# Substitutions in a minibinder against an Spx/MgsR family regulator

The target was an Spx/MgsR family transcriptional regulator from Aliidiomarina, or possibly one domain of it.

Target sequence: MTTVVFGIKNCDSVKKARRWLEQHDIAYEFSDFRDEQPNRERIHSWIEIVGLDTLVNKRSTTFRQLTPEQQQAQDIETWVELIEQQPTLIKRPLLKHDGRLTCGFKPAVYEDLFNV

Starting minibinder, 93 residues: GEGEIKEGEELTAEDVRVIRQDLKGEFAYAAEQLEKRGIDASELKREMNAQMDNFAALTAEADSLSARVLRRKFNRIWSKALSILKRAQALLQ

Folding the sequences together gives this model.
């Protein structure tokens, strides 16, 4: 059973998620998007599991710097390419646990995932 | 401008808070990279801190402002803060 937190080391919500896991004695790996950029196959899988609307952070600085045309794109392959180039588009933290995937940190969601 | 809130687009105090935190994080990363390369980021940090304070003040007053005034104030701060981030990123090229 493997738990991975993906995100950006300096992000407040990522810090909160990591702190929550540590306080509950849950072992996890941390993967920083700037150190270990996800490949297209992984991004495609994430979109299939949670959906574009869940995965893409429309409030991110990265998203707000996209052109209006890019922001309005509807096709998955365009988003896979954009995210591969700029993984800060991904809503953080992204938690993979036992085949399940969630975006953002909410204690209630984590409590359910880890049965605490 | 780039990344500005458009007429008709909803903007809440929580939106301002979230957007501020994300931009702060992007700048912190850029500043860290500059310092690792021996480039003094202290002036850029002071400029960004001023804009972060302006965002915080806007968040505090957001519920008392009309949507139009909130949007206009947000866009002014956003434009300045984004310019500071881009200046930091340009130095890293």
């Amino acid at each position: 059973m493997t738990t991975v937190v993906f995100g950006i080391k300096n992000c407040d919500s990522v810090k909160k998620a990591r702190r929550w896991l540590e306080q509950h004695d849950i072992a996890y790996e941390f993967s920083d998007f700037r150190d270990e950029q996800p490949n297209r196959e992984r991004i495609h899988s994430w979109i299939e599991i949670v959906g574009l609307d869940t995965l893409v952070n429309k409030r991110s600085t990265t998203f707000r710097q996209l052109t209006p045309e890019q922001q309005q794109a509807q096709d998955i392959e365009t988003w896979v390419e954009l995210i591969e180039q700029q993984p800060t588009l991904i809503k953080r933290p992204l938690l993979k646990h036992d085949g399940r995937l969630t975006c953002g940190f909410k204690p209630a969601v984590y409590e359910d995932l880890f049965n605490v | 401008g780039e990344g500005e809130i458009k007429e008709g687009e909803e903007l809440t105090a929580e939106d301002v808070r979230v957007i501020r935190q994300d931009l702060k994080g992007e700048f912190a990363y850029a500043a860290e990279q500059l310092e690792k390369r021996g480039i003094d980021a202290s002036e850029l940090k002071r400029e960004m801190n001023a804009q972060m304070d302006n965002f915080a003040a806007l968040t505090a007053e957001a519920d008392s402002l009309s949507a139009r005034v909130l949007r206009r104030k947000f866009n002014r701060i956003w434009s300045k803060a984004l310019s500071i981030l881009k200046r930091a990123q340009a130095l890293l090229q």

The site on the target comprised the loop residues Arg34, Arg59, Ser60 and Arg92 and the helical residues Thr61, Arg64 and Gln65. The binder met it with its N-terminal loop, helix 1 and helix 3. All structures and effects on binding were computed, not measured.

Each mutant was made from and compared with the reference, the best design so far, which was initially the starting design. Residues below are the binder's unless assigned to the target.

## 1. E32D+K86V

Glu32 (helix 1) and Lys86 (helix 3) only grazed target Asn10 and Gln65, respectively. With E32D+K86V, affinity was predicted to fall sharply. Neither new residue held a steady contact, and Glu2 stopped packing against target Gln65. These small changes did not readily explain so large a loss.

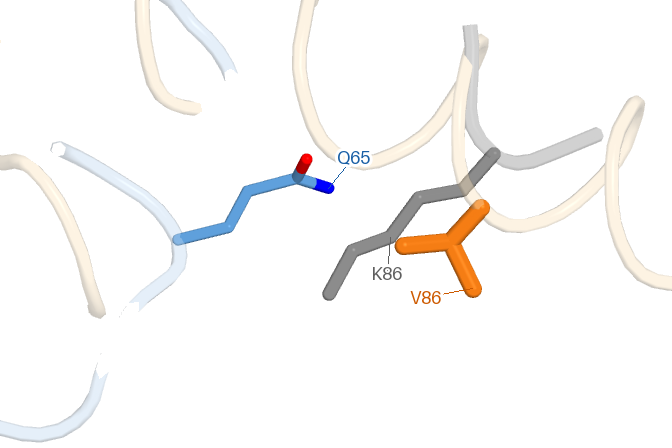
K86V near target Gln65, with the old side chain gray, the new one orange and target residues blue. These views use one predicted model apiece and draw its polar contacts as dashes; only those that persist from model to model count as bonds in the text.

## 2. E2S+D22H

Loop residue Glu2 hydrogen-bonded to and lay against target Gln65. Asp22 (helix 1) touched target Ser60, hydrogen-bonded to the backbone and side chain of target Thr61, and formed a salt bridge with target Arg92. Modelled binding of E2S+D22H showed a large loss relative to the reference. No reliable complex emerged, possibly because histidine lacks the carboxylate that joined those partners.

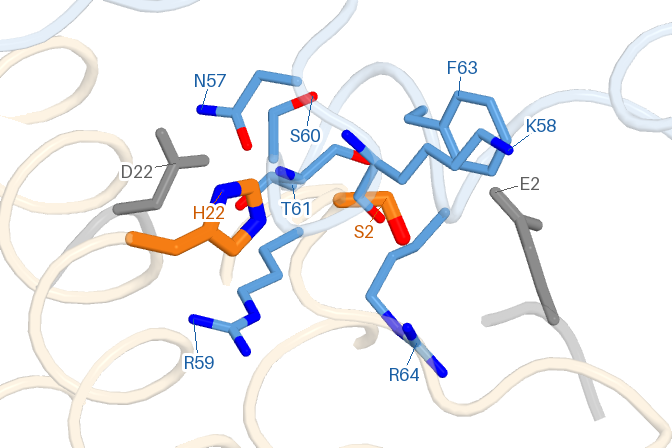
E2S+D22H laid onto the reference pose, near target Arg59, Ser60, Thr61 and Arg64.

## 3. Y29R+E32W

In helix 1, Tyr29 rested against target Arg34 and Glu32 brushed target Asn10. The computed verdict on Y29R+E32W was strongly detrimental. The binder could not be placed with confidence. Arg29 may have repelled target Arg34, although the bulky tryptophan could also have contributed.

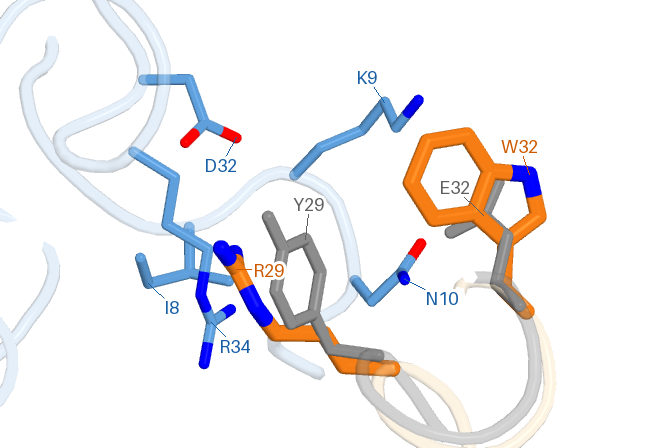
Y29R+E32W laid onto the reference pose, near target Asn10 and Arg34.

## 4. E2K+E26D

Glu2 contacted target Gln65, while Glu26 (helix 1) formed a salt bridge with target Arg34 and lay against target Thr61. E2K+E26D produced much weaker predicted binding. The binding mode was uncertain. Aspartate may have been too short to span both partners, and lysine added positive charge near a basic site.

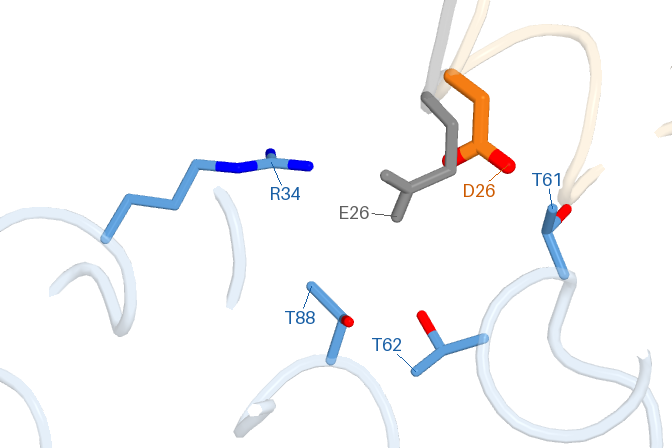
E26D laid onto the reference pose, near target Arg34 and Thr61.

## 5. E2L+Y29F

Glu2 hydrogen-bonded to target Gln65, and Tyr29 leaned on target Arg34. As a result of E2L+Y29F, predicted affinity declined. Both new residues preserved the packing, and Phe74 reached target Arg64. However, the hydrogen bond disappeared, as did the salt bridge from Glu9 to target Arg64, suggesting that the polar contacts were worth more than the added packing.

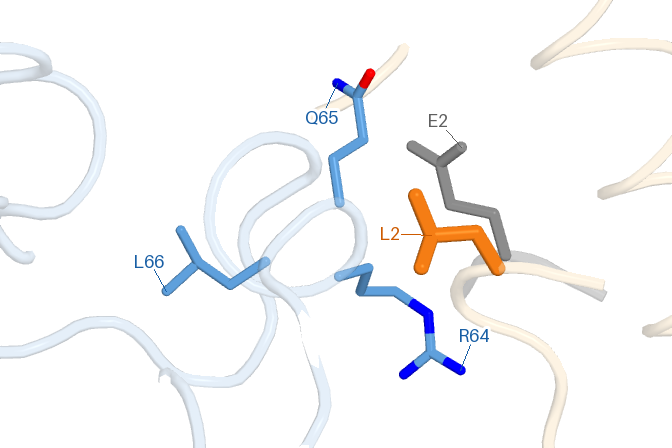
E2L near target Arg64, Gln65 and Leu66.

## 6. Q21Y+D22S

Gln21 (helix 1) skimmed target Asp12, and Asp22 engaged target Ser60, Thr61 and Arg92. With Q21Y+D22S, affinity was expected to drop steeply. No dependable pose was found. Serine can form hydrogen bonds but not a salt bridge, a plausible cause that could not be separated from the effect of Tyr21.

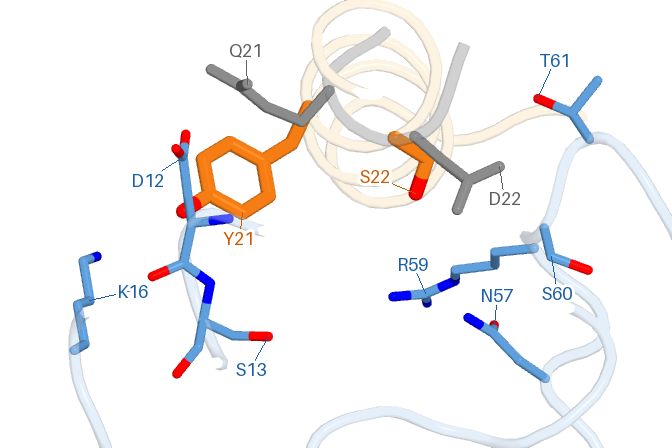
Q21Y+D22S laid onto the reference pose, near target Asp12, Ser60 and Thr61.

## 7. E2L+E9V

In the loop, Glu2 hydrogen-bonded to target Gln65 and Glu9 paired with target Arg64. Binding was modelled for E2L+E9V, and the result was a loss. Leu2 still lay against target Gln65, but Val9 had no lasting contact. Both Leu2 mutants thus lost the same polar interactions, a likely shared cause.

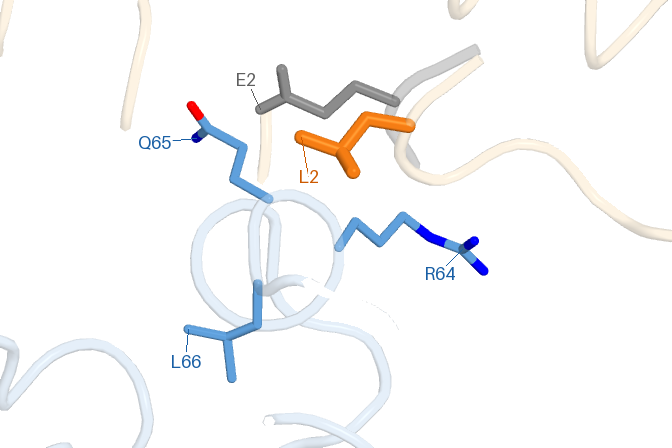
E2L beside target Arg64, Gln65 and Leu66.

## 8. L23V+K86H

Leu23 (helix 1) met target Thr61 through packing and a backbone hydrogen bond, while Lys86 grazed target Gln65. L23V+K86H was computed to be highly detrimental. His86 remained peripheral, Val23 scarcely reached target Thr61, and Ile19 left target Arg64. Valine was perhaps too small, and a new salt bridge from Lys24 to target Asp12 did not compensate.

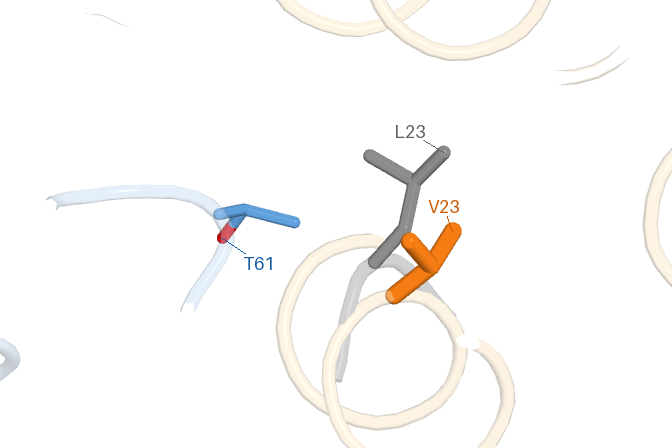
L23V near target Thr61.

## 9. E2F+E26H

Glu2 engaged target Gln65, and Glu26 spanned target Arg34 and Thr61. E2F+E26H gave far weaker modelled binding. The complex was poorly defined, plausibly because two negative charges facing an arginine-rich surface had been removed.

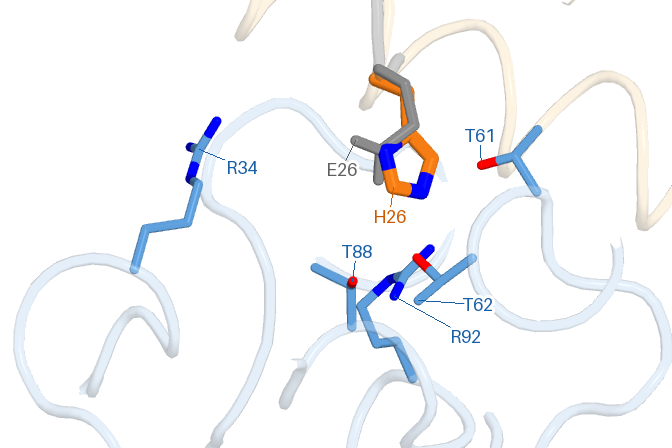
E26H near target Arg34, Thr61 and Arg92.

## 10. G3E+N49D

The backbone of loop residue Gly3 hydrogen-bonded to target Arg64, whereas Asn49 (helix 2) had no steady partner. Following G3E+N49D, much predicted affinity was lost. Neither new residue engaged the target. Phe74 gained contact with target Arg64, but Glu2 lost its packing and Glu9 its salt bridge, suggesting that replacing the flexible glycine disturbed the loop.

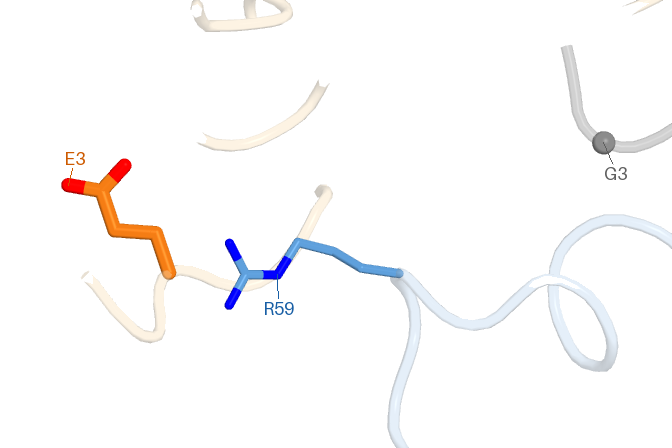
G3E near target Arg59, with the reference binder laid onto the new pose.

## 11. N49D+S79N

Neither Asn49 nor Ser79 (helix 3) made a persistent target contact. With N49D+S79N, affinity was predicted to stay about level, and the reference was retained. Both positions remained off the interface, although Ile19 lost its packing against target Arg64. This tolerance pointed to G3E as the likelier cause of the preceding loss.

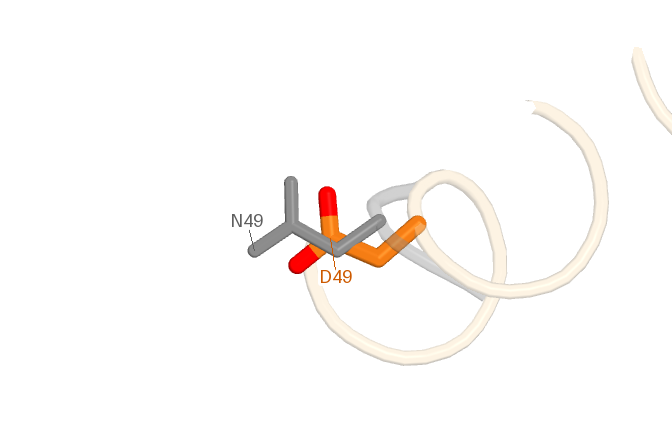
N49D, with no target residue close enough to draw.

## 12. E4A+E26D

Loop residue Glu4 lightly touched target Arg64, and Glu26 paired with target Arg34. Modelling of E4A+E26D showed a large loss of binding. No credible pose emerged. Both Asp26 mutants had now fared badly, suggesting that reach mattered as well as charge.

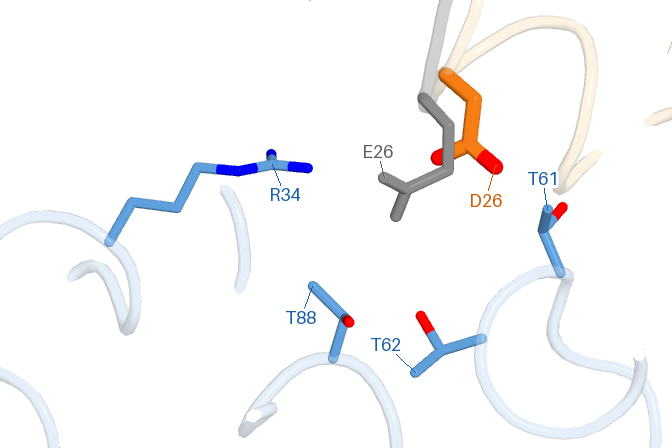
E26D overlaid on the reference pose, near target Arg34 and Thr61.

## 13. D22Y+L82M

Asp22 linked target Ser60, Thr61 and Arg92, while Leu82 (helix 3) rested on target Gln65. The prediction for D22Y+L82M was strongly unfavorable. Placement of the binder was unreliable. A large, neutral ring probably could not replace the compact carboxylate, in keeping with the histidine and serine mutants.

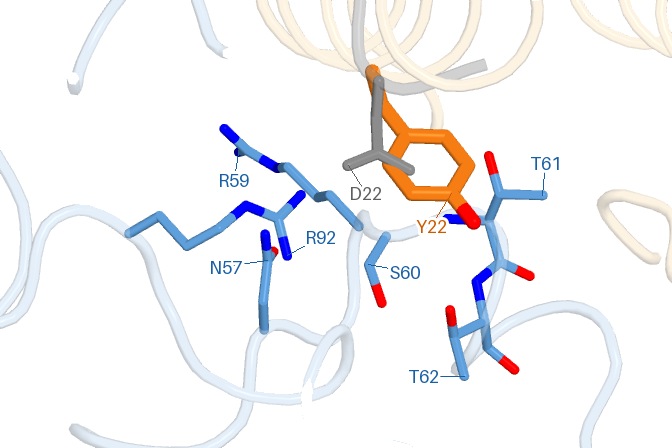
D22Y laid onto the reference pose, near target Ser60, Thr61 and Arg92.

## 14. G3E+L85Q

Gly3 hydrogen-bonded to target Arg64, and Leu85 (helix 3) just reached target Thr61. G3E+L85Q produced much weaker computed binding. The pose was unresolved. Loop disturbance by Glu3 was again plausible, although Gln85 may have added to the loss.

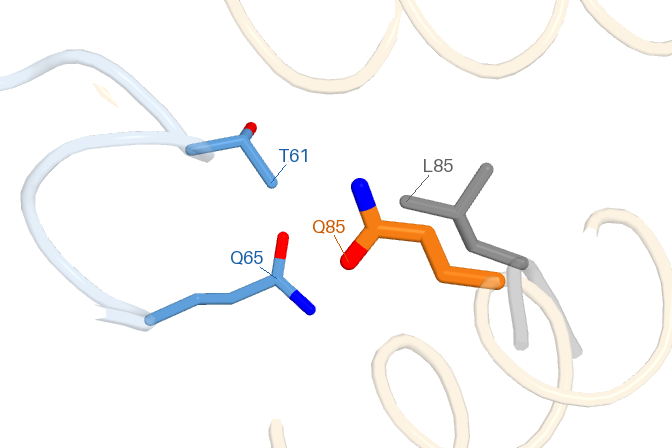
L85Q laid onto the reference pose, near target Thr61 and Gln65.

## 15. I19M+K24R

In helix 1, Ile19 lay against target Arg64 and Lys24 had no stable partner. As a result of I19M+K24R, predicted affinity rose, and this mutant became the reference. Met19 packed against both target Arg59 and Arg64, Asp15 added packing against target Arg59, and Arg24 brushed target Asp12. Flexible methionine may have fitted the nonpolar stems of both arginines, though its effect was not isolated.

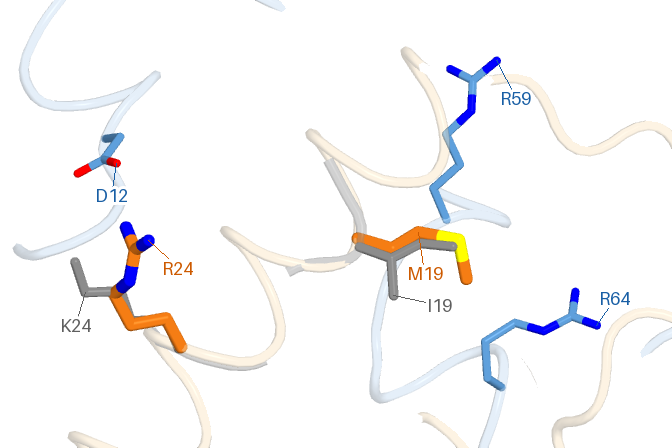
I19M+K24R near target Asp12, Arg59 and Arg64.

## 16. E4K+M19Q

Glu4 now made a backbone hydrogen bond to target Arg64, and Met19 spanned target Arg59 and Arg64. With E4K+M19Q, affinity was expected to decrease greatly. The pose shifted, and Lys4 only grazed target Arg64. Gln19 touched target Arg59 and hydrogen-bonded to its backbone but left target Arg64. Glu26 moved from target Thr61 to Thr88, and Lys36 approached the like-charged target Lys9. Position 19 appeared to suit a nonpolar residue, although the charge reversal at position 4 may also have mattered.

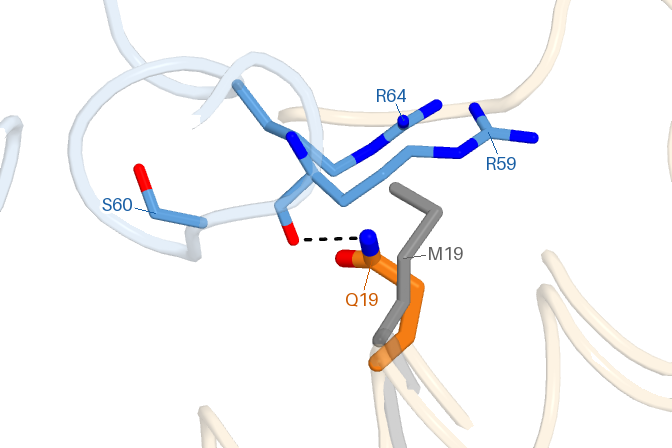
M19Q near target Arg59, Ser60 and Arg64.

## 17. L23R+L85V

Leu23 made a backbone hydrogen bond to target Thr61, which Leu85 skimmed. Binding computed for L23R+L85V fell far below the reference. In a shifted pose, Arg23 lay against target Thr61 without that bond, and Val85 remained marginal. Glu26 gained hydrogen bonds to target Thr61, but Gly3, Val18 and Met19 lost contacts with target Arg59 or Arg64. The long, charged Arg23 may have displaced helix 1.

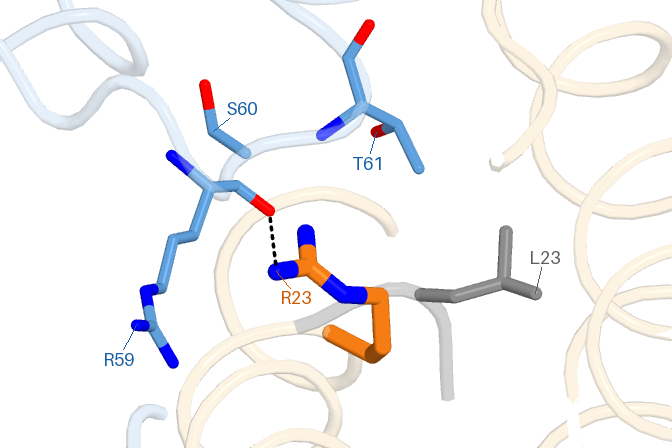
L23R near target Arg59, Ser60 and Thr61.

## 18. E4Y+D15N

The Glu4 backbone bonded to target Arg64, while Asp15 (helix 1) met target Arg59 through packing and a salt bridge. E4Y+D15N was predicted to be severely detrimental. No trustworthy complex resulted. Asparagine keeps the size of aspartate without its charge, so a lost salt bridge was a reasonable but unproven explanation.

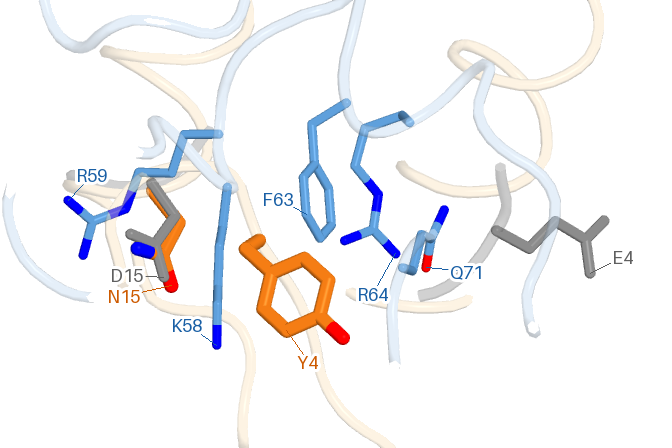
E4Y+D15N laid onto the reference pose, near target Arg59 and Arg64.

## 19. V18E+L23I

Val18 (helix 1) rested on target Arg59, and the Leu23 backbone bonded to target Thr61. V18E+L23I produced tighter predicted binding and became the reference. Glu18 kept the packing, while Ile23 kept the hydrogen bond and added packing against target Thr61. In the loop, Glu10 gained a backbone hydrogen bond to target Arg59 as Gly3 and Glu4 lost theirs to target Arg64. A closer fit at position 23, extra negative charge near target Arg59, or both may have helped.

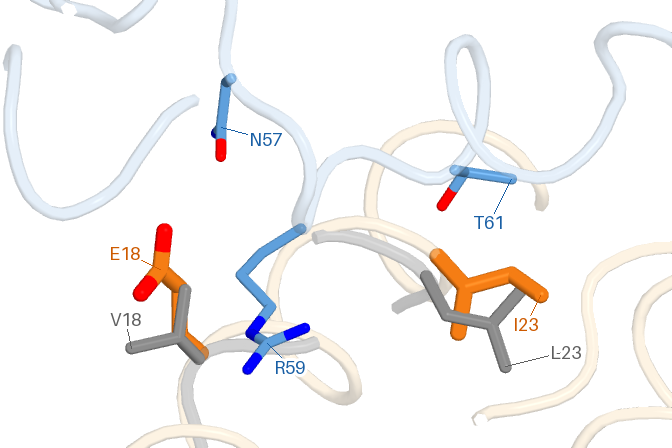
V18E+L23I near target Asn57, Arg59 and Thr61.

## The final design and the target's preferences

The best design carried V18E+I19M+L23I+K24R. It was predicted to bind far better than the starting design, with a confidently modelled interface.

Final sequence: GEGEIKEGEELTAEDVREMRQDIRGEFAYAAEQLEKRGIDASELKREMNAQMDNFAALTAEADSLSARVLRRKFNRIWSKALSILKRAQALLQ

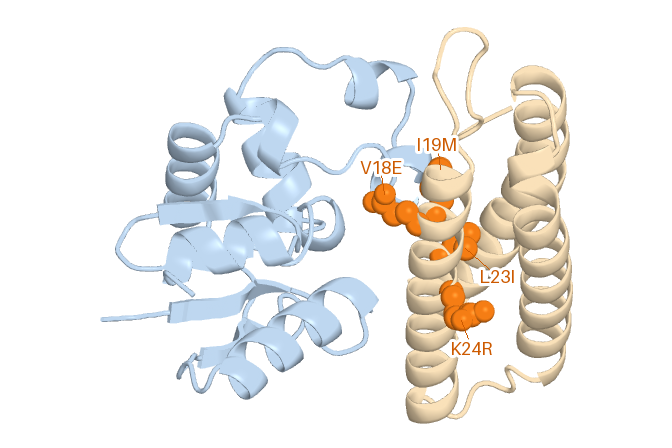
The final complex, with the target pale blue, the binder pale orange and side chains that differ from the start as orange spheres.

The predictions favored acidic side chains facing the target's arginines: Glu9 with target Arg59 and Arg64, Asp15 with target Arg59, Glu26 with target Arg34, and Asp22 with target Arg92 while also hydrogen-bonding to target Thr61. They also favored close packing around these pairs, with flexible, nonpolar Met19 against target Arg59 and Arg64, Glu18 against target Arg59, and a leucine-sized hydrophobic residue at position 23 against target Thr61. Aromatic packing came from Tyr29 on target Arg34 and from Trp78, which was never varied, on target Thr61 and Arg64.

The predictions disfavored mutants that removed the charge at positions 9, 15, 22 or 26, shortened Glu26, replaced Glu2, or introduced glutamate at position 3, glutamine at 19, valine or arginine at 23, or arginine at 29. Because substitutions always came in pairs, each of these preferences remained an inference.